A glycine sits in one of the target's helices, with a phenylalanine just before it and a tyrosine one turn on. Having no side chain, it leaves a low spot among bulky neighbors, next to a set of beta strands. The target is archease from a Candidatus Woesearchaeota archaeon, possibly just one domain of the protein.

Target sequence: MKKFEFLEHTADVFIVGKGKTLKEAFQNCAFGLNQYMVDLKNVEPKIQKNISAKGEDVKSLLVEFLTQFLILQDSEGLIFSDINVTRLDEKKFEIDAIAKGEKYNPKKHEAGAHIKAITYHEMEIKKSKNIYSIKFLVDI

Starting binder, a helical miniprotein of 93 residues: MSKEAKEIRDKLLELLDELYELLDEIEKVEYDKEHDKEYKEFEKILDKLEKKSKELKKRAKGKKHPIYRIMDFILDFQLDDIKELKKEIKKKR

Structure prediction before any mutation:
Amino acid sequence: MKKFEFLEHTADVFIVGKGKTLKEAFQNCAFGLNQYMVDLKNVEPKIQKNISAKGEDVKSLLVEFLTQFLILQDSEGLIFSDINVTRLDEKKFEIDAIAKGEKYNPKKHEAGAHIKAITYHEMEIKKSKNIYSIKFLVDI
Amino acid sequence: MSKEAKEIRDKLLELLDELYELLDEIEKVEYDKEHDKEYKEFEKILDKLEKKSKELKKRAKGKKHPIYRIMDFILDFQLDDIKELKKEIKKKR
Repeated sequence: MKKFEFLEHTADVFIVGKGKTLKEAFQNCAFGLNQYMVDLKNVEPKIQKNISAKGEDVKSLLVEFLTQFLILQDSEGLIFSDINVTRLDEKKFEIDAIAKGEKYNPKKHEAGAHIKAITYHEMEIKKSKNIYSIKFLVDI
Repeated sequence: MSKEAKEIRDKLLELLDELYELLDEIEKVEYDKEHDKEYKEFEKILDKLEKKSKELKKRAKGKKHPIYRIMDFILDFQLDDIKELKKEIKKKR
């Protein structure tokens, strides 16, 4: 009983990104990811990073793209408040983005939250009318 | 995750699914005078979804745990989608 409740609890953080294009939806997934980690209104877009990723399909491209933000957080302590996807190639499954933010500073930013990984579990990429909607789980 | 956070999350997931199902139904039924009754029903469902989504946003507002920040972020998308759909339906009718 407790073992099952614990597993459900750790797997239950959903993030959703939407847009009128797949590119915009990916961009908003990255915003959501960073917004979970830190309240972005206190994050200045001072430091620029160029982010590129490649996948085997749309879902793996999203996972690779979002994972780049986790890598930069872990390696450089960066949090991004300005994310602009400049290219999304749906045939080659390639993405380029420009992200701007700053290093996490506990004196300026509230206590942050850690994300271990982006998961494939229950990932949904949907389009209806003019709305792309992406839902994904994070491992915390 | 607290009992309250799980309850808000579960309701949010339900509301997201309900909106998606409604979008699919709207896509299947093009507006004309013969389908005005269906479009009136779509508006009633959107009004109900909007009310539930706003109430859920109030429950999540001002709480500090990061899970509430992301649920509030998602609810902004939900409410924006509902608002745009209501505008589109009014324009057609």

The binder's third helix lies across that glycine, Gly32, and the nearby strands, while its first helix reaches the target around Phe14 and from Lys126 to Ile131. Each round changes the binder and compares the result with the best design so far. Every structure and outcome here comes from computational prediction, and nothing has been measured.

## Round 1: F73L

The binder's Phe73, in helix 3, rests against the target's Phe31 and Gly32. Changing it to leucine is predicted to be advantageous, and F73L is kept. Leu73 still meets Phe31 but trades Gly32 for Gln35, while the binder's Tyr20 and Glu27 gain hydrogen bonds to the target backbone. The smaller side chain may let the binder settle differently among its current neighbors.

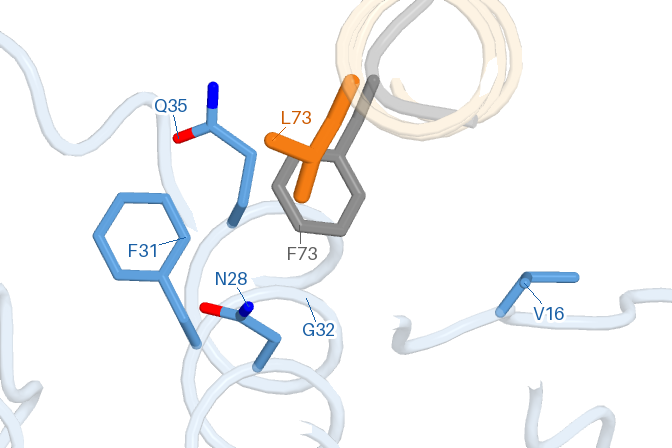
F73L near the target's Phe31, Gly32 and Gln35, with the old side chain gray, the new one orange and target residues blue. Each close-up shows one of several predicted models, with close polar atoms joined by dashes; the discussion ignores those that don't recur across predictions.

## Round 2: R9L

Arg9, in the binder's helix 1, leans on the target's Phe14. With R9L, the design is far less likely to bind, by the model, and the change is dropped. No reliable bound arrangement emerges. Leucine can pack against a ring too, so arginine's reach or charge may be what is missed.

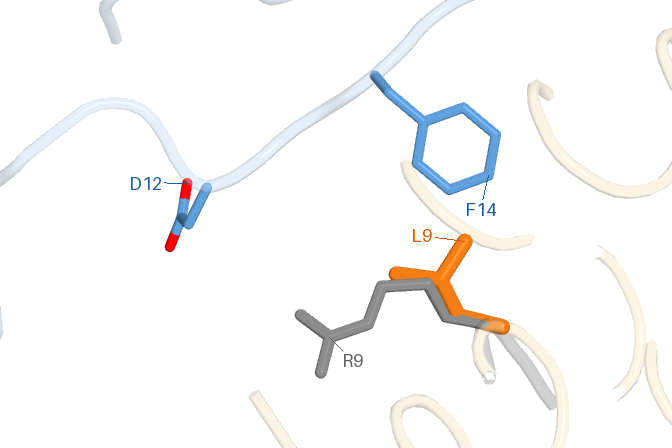
R9L near the target's Asp12 and Phe14, with the variant laid onto the earlier design's pose.

## Round 3: I26F and E27I

In helix 1, Ile26 touches the target's Lys129, and Glu27 hydrogen bonds to Ser128 and the Lys129 backbone. Together, I26F and E27I are predicted to be very damaging, and neither stays. The model cannot place this binder with confidence. Isoleucine cannot make those hydrogen bonds and the new ring may crowd the loop, but the two effects cannot be separated.

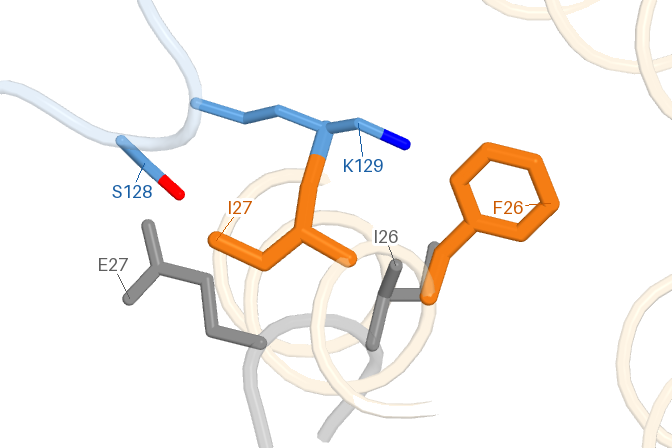
I26F and E27I beside the target's Ser128 and Lys129.

## Round 4: D24E and I70L

The binder's Asp24 grazes the target's Ser128, while Ile70 sits among Ile15, Gly32 and Tyr36. The design with D24E and I70L outperforms in silico and becomes the best design so far. Both new residues keep their old partners, and the binder's Arg69 adds a hydrogen bond to the backbone of the target's Met37. Leucine may seat helix 3 more comfortably, though either change could be responsible.

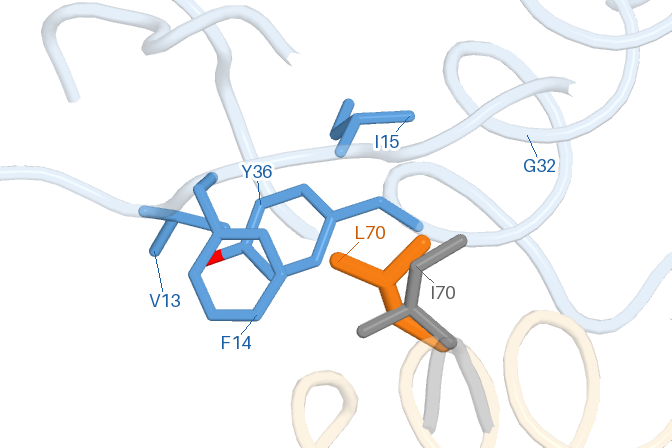
I70L among the target's Ile15, Gly32 and Tyr36.

## Round 5: L23Y and E24D

Leu23 of helix 1 lies against the target's Ser128 and Ile131, with a backbone hydrogen bond to the serine, which Glu24 only brushes. Combining L23Y with the reversal E24D is predicted to be strongly harmful, so both are discarded. Tyr23 keeps the packing but lacks the hydrogen bond, and the binder's Leu85 loses the target's Ile131. The bulky ring may disturb the fit, although the shorter acid could also contribute.

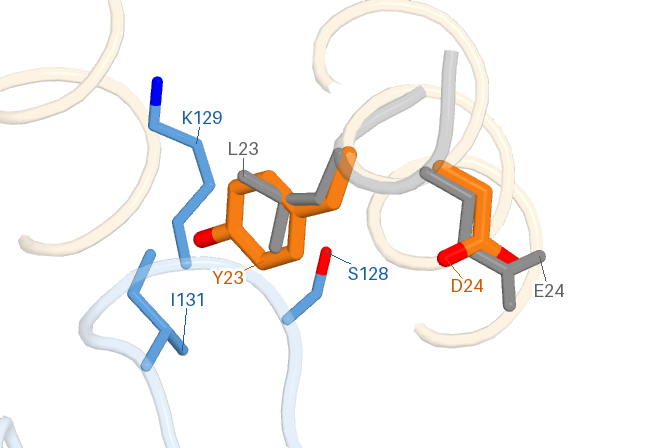
L23Y and E24D near the target's Ser128, Lys129 and Ile131.

## Round 6: L70I and I74Q

Leu70 covers the target's Ile15, Gly32 and Tyr36, and one turn along helix 3, Ile74 lies on the strand from Phe14 to Val16. With L70I and I74Q, the design underperforms badly in silico and is set aside. It has no convincing docked position. Earlier designs dock with Ile70, so suspicion falls mainly on glutamine, whose polar amide is poorly suited to a greasy strand surface.

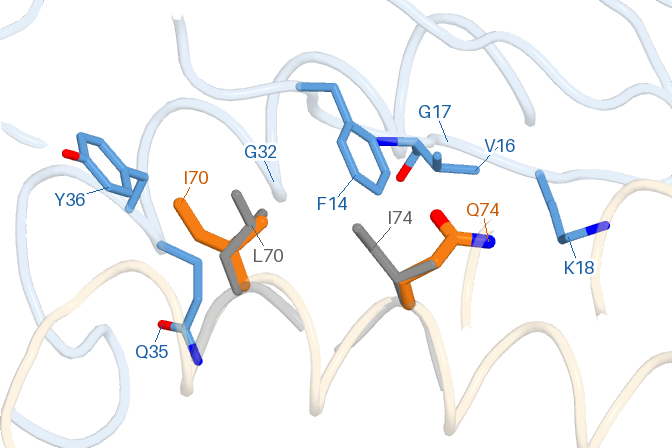
L70I and I74Q near the target's Phe14, Val16, Gly32 and Tyr36, with the variant laid onto the earlier design's pose.

## Round 7: Y20D and L23E

The binder's Tyr20 packs against the target's Lys126 and Ser128, and Leu23 against Ser128 and Ile131. Y20D and L23E make both acidic. The pair is predicted to be severely damaging and is not kept. Asp20 forms a salt bridge with Lys126, but Glu23 scarcely reaches the target, and the binder's Glu27 loses its hydrogen bond to Ser128. An exposed charge pair probably cannot repay the lost packing.

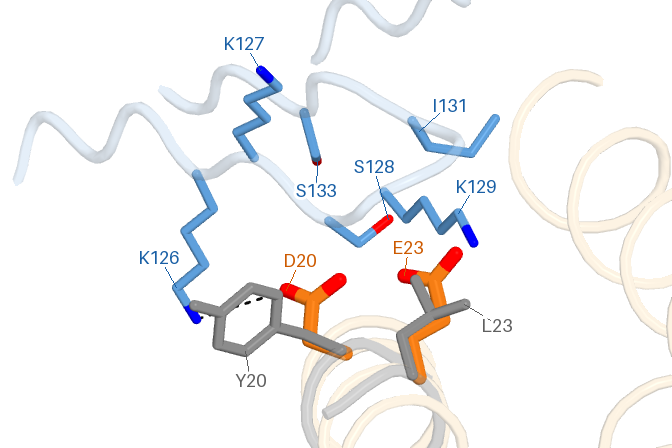
Y20D and L23E near the target's Lys126, Ser128 and Ile131.

## Round 8: Q78M

Gln78, in helix 3, makes only glancing contact with the target's Lys18. Q78M leaves the design much less likely to bind, by the model, so glutamine stays. The variant has no dependable pose, and the slight original contact does not explain so large an effect.

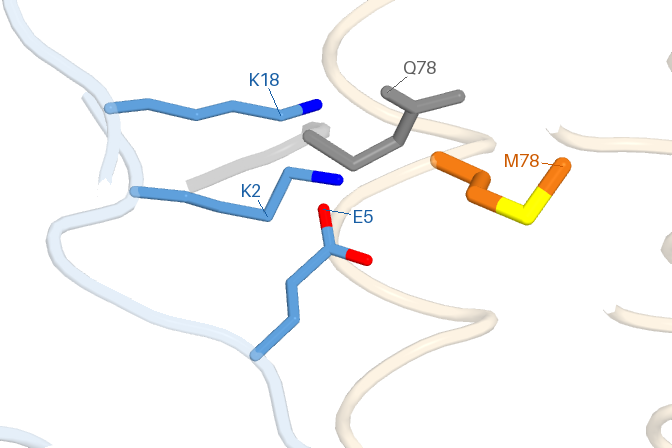
Q78M near the target's Lys2, Glu5 and Lys18.

## Round 9: K6A and E27N

The binder's Lys6 has no consistent partner on the target, whereas Glu27 hydrogen bonds to Ser128 and the Lys129 backbone. K6A with E27N is predicted to be tolerated, with no clear gain, and the best design so far stands. Asn27 keeps the bond to Ser128, and the binder's Glu24 adds its own. A negative charge at position 27 therefore seems dispensable.

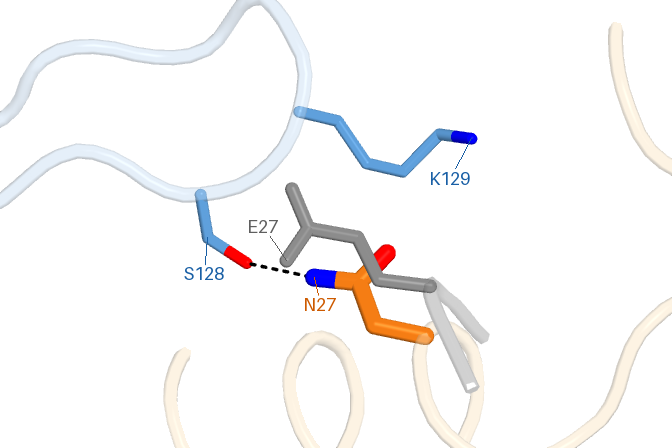
E27N beside the target's Ser128 and Lys129.

## Round 10: F77L

Phe77 of helix 3 spreads over the target's Val16, Gly17, Lys18 and Asn28. F77L is predicted to be very harmful and is rejected. Leu77 reaches only Lys18. Farther along the helix, Leu70 loses the target's Gly32 and Arg69 loses its bond to Met37. With leucine at both 73 and 77, this face may have too little bulk to fill the site.

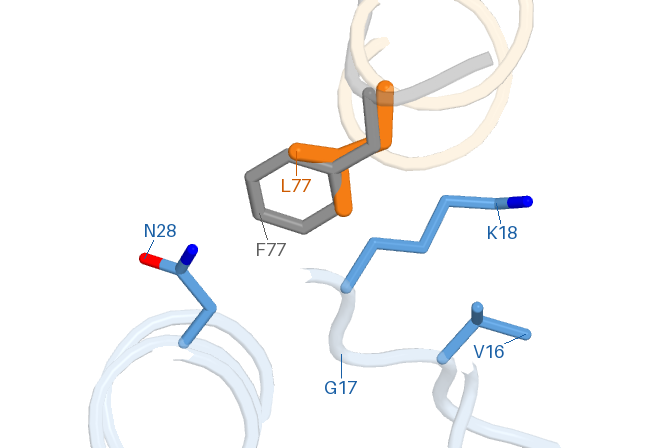
F77L against the target's Val16, Gly17, Lys18 and Asn28.

## Round 11: L73F and F77L

The binder's Leu73 touches the target's Phe31 and Gln35, and Phe77 spans Val16 to Lys18 plus Asn28. L73F and F77L exchange the two side chains. This version outperforms in silico, and both changes carry forward. Phe73 covers Asn28, Phe31 and Gly32, while Leu77 now reaches Gly17, Lys18 and Asn28.

The only difference from round 10 is Phe73, so that ring is what makes Leu77 workable. Taken with round 1, this suggests that the two positions share a space suited to one ring and one leucine.

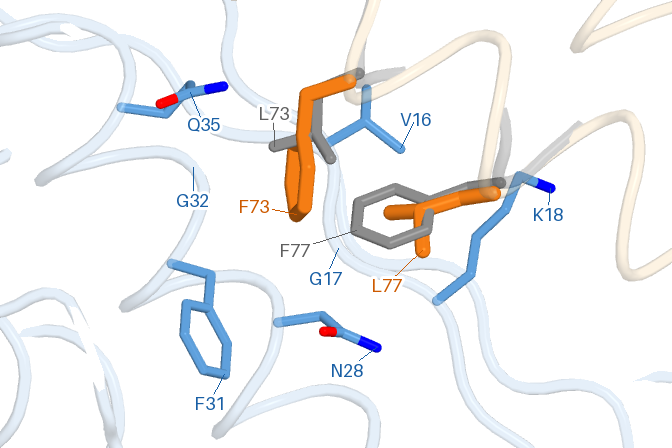
L73F and F77L near the target's Gly17, Lys18, Asn28, Phe31 and Gly32.

## Round 12: P66K

Pro66, near the start of helix 3, nestles against the target's Tyr36 and Ala113. The model finds the P66K variant far less likely to bind, and proline remains. Lys66 touches the same residues, so the contacts offer no explanation. Proline's rigidity may help shape this end of the helix.

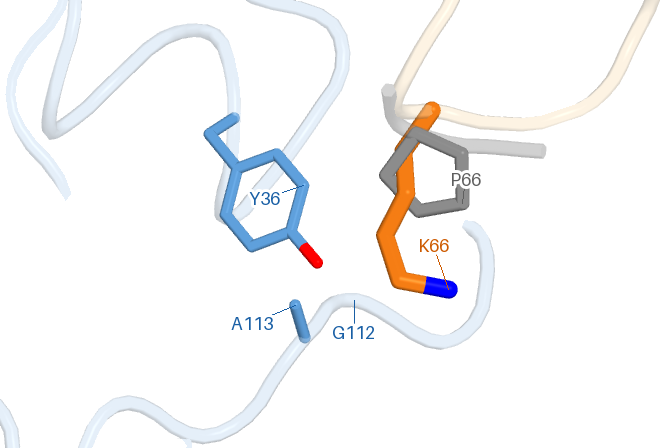
P66K beside the target's Tyr36, Gly112 and Ala113.

## Round 13: L77V

The binder's Leu77 contacts the target's Gly17, Lys18 and Asn28. Shortening it through L77V is predicted to be highly damaging, and the change is abandoned. No trustworthy complex is found. Valine may be too short to reach the strand, and its branching near the backbone is less favorable in a helix.

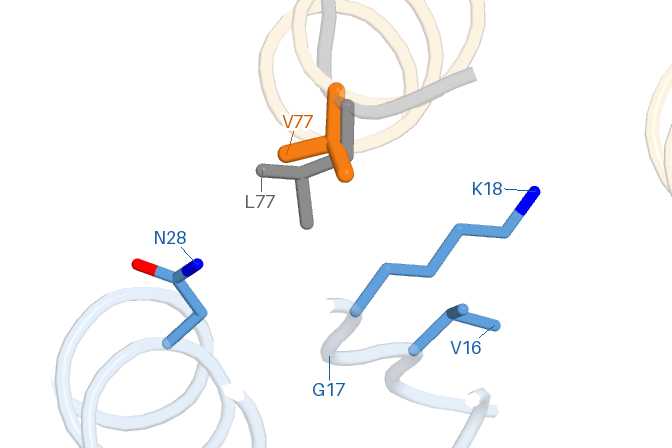
L77V near the target's Gly17, Lys18 and Asn28.

## Round 14: R69H and L77W

Arg69 of helix 3 hydrogen bonds to the target backbone at Gln35, Tyr36 and Met37, and lies against Val38 and Asp39. Leu77 sits on Gly17, Lys18 and Asn28. A design with R69H and L77W underperforms by a wide margin in silico, so neither is adopted. Its placement is uncertain. Histidine lacks arginine's reach and array of hydrogen bond donors, and tryptophan may be too large beside Phe73. Either could account for the result.

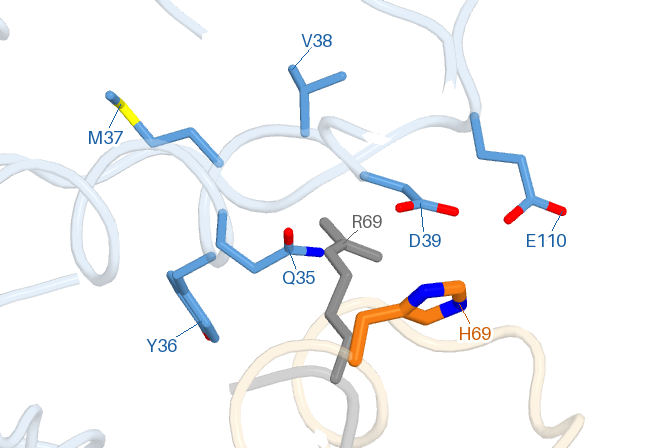
R69H near the target's Gln35, Tyr36, Met37 and Asp39.

## Round 15: E24A and L77F

The binder's Glu24 skims the target's Ser128, and Leu77 rests on Gly17, Lys18 and Asn28. Making E24A and L77F together is predicted to be very harmful, and both are dropped. Ala24 still skims the serine and Phe77 keeps leucine's partners, but the binder's Phe73 loses the target's Asn28. This fits the idea that two rings compete for room, though E24A may share the blame.

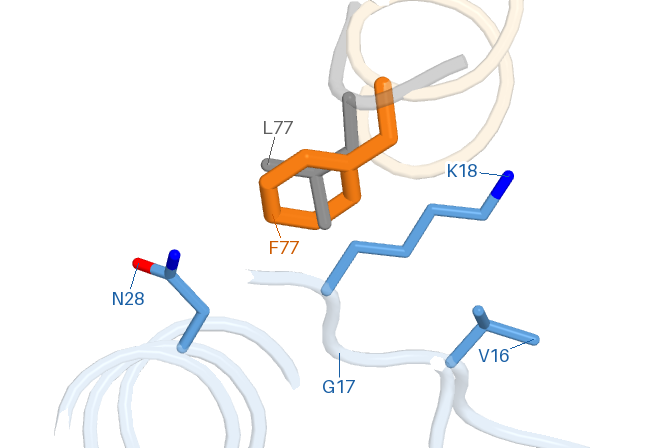
L77F over the target's Gly17, Lys18 and Asn28.

## Round 16: L16A and L77F

Leu16, in helix 1, lightly touches the target's Val16 and Lys18, near Leu77's patch of Gly17, Lys18 and Asn28. With L16A and L77F, binding is much less likely, by the model, and the design is not retained. This time there is no confident placement at all. The two rings may again be crowded, and alanine could also weaken the packing between the binder's own helices.

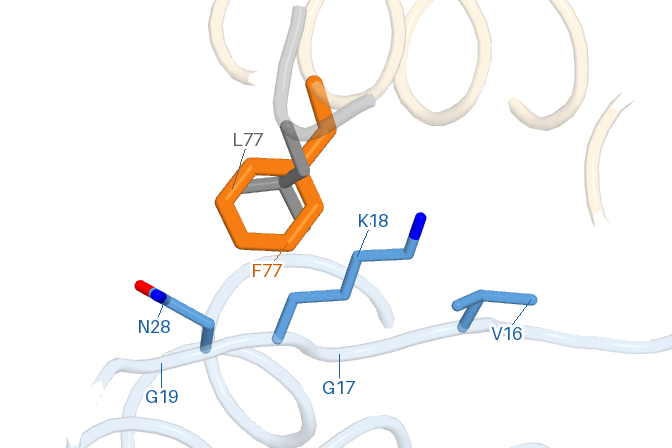
L77F near the target's Val16, Gly17, Lys18 and Asn28.

## Round 17: L23A and E27F

The binder's Leu23 packs against the target's Ser128, Lys129 and Ile131, and Glu27 hydrogen bonds to Ser128 and the Lys129 backbone. L23A with E27F is predicted to be helpful, giving a new best design so far. Ala23 nearly lets go of the target, and Phe27 takes over its former partners. The binder's Glu24 now hydrogen bonds to Ser128, and Glu84 to Asn130. Alanine plausibly makes room for the ring, but neither change is tested alone.

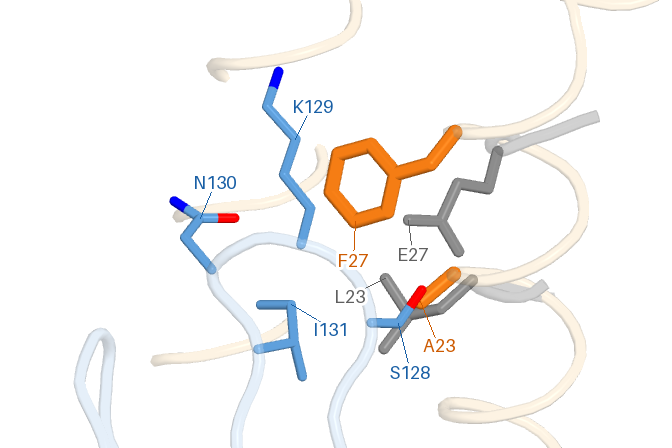
L23A and E27F beside the target's Ser128, Lys129, Asn130 and Ile131.

## Round 18: Y20K and I67L

Tyr20 of the binder lies along the target's Lys126 and hydrogen bonds to the Lys127 backbone, while Ile67 touches Val13. The design with Y20K and I67L underperforms in silico, and both are left out. Lys20 forms a salt bridge with the target's Glu124, and Leu67 adds contact with Tyr36. However, the bond to Lys127 disappears, as does the one from the binder's Glu24 to Ser128. Those losses may outweigh the gains.

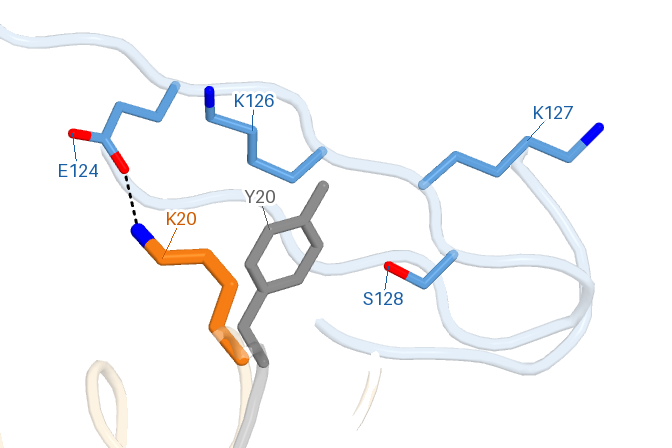
Y20K near the target's Glu124, Lys126, Lys127 and Ser128.

## What the predictions favor

The overall best design comes from round 17 and far outperforms the start in silico, with a confidently modelled interface. It carries L23A, D24E, E27F, I70L and F77L, with position 73 back at phenylalanine.

Final sequence: MSKEAKEIRDKLLELLDELYELAEEIFKVEYDKEHDKEYKEFEKILDKLEKKSKELKKRAKGKKHPIYRLMDFILDLQLDDIKELKKEIKKKR

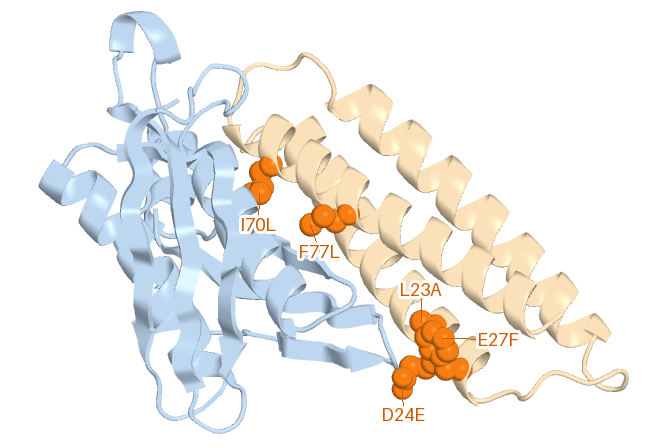
The whole final complex, with the target pale blue, the binder pale orange and side chains that differ from the start as orange spheres.

The predictions favor a closely fitted hydrophobic stripe on the binder's helix 3. Leu70 and Phe73 cover the low spot at the target's Gly32, Ile74 meets Val16, and Leu77 lies over Gly17 and Asn28. Positions 73 and 77 do best with one phenylalanine and one leucine, so they should be chosen together. At one end of the stripe, the binder's Pro66 meets Tyr36 and Arg69 bonds to the target backbone. At the other, its Asp81 and Glu88 pair with the target's Lys18 and Lys129.

On helix 1, the model prefers tyrosine at 20 against the target's Lys126, a small residue at 23 paired with a ring at 27 over Lys129 and Ile131, and glutamate at 24 within reach of Ser128.

The predictions argue against valine at 77, a polar residue at 74, and giving up packing at 20 and 23 for a salt bridge, though the last two lessons come from paired changes. They also discourage casual changes to the binder's Arg9, Pro66 and Gln78, where a single substitution is predicted to be very damaging despite modest contact with the target.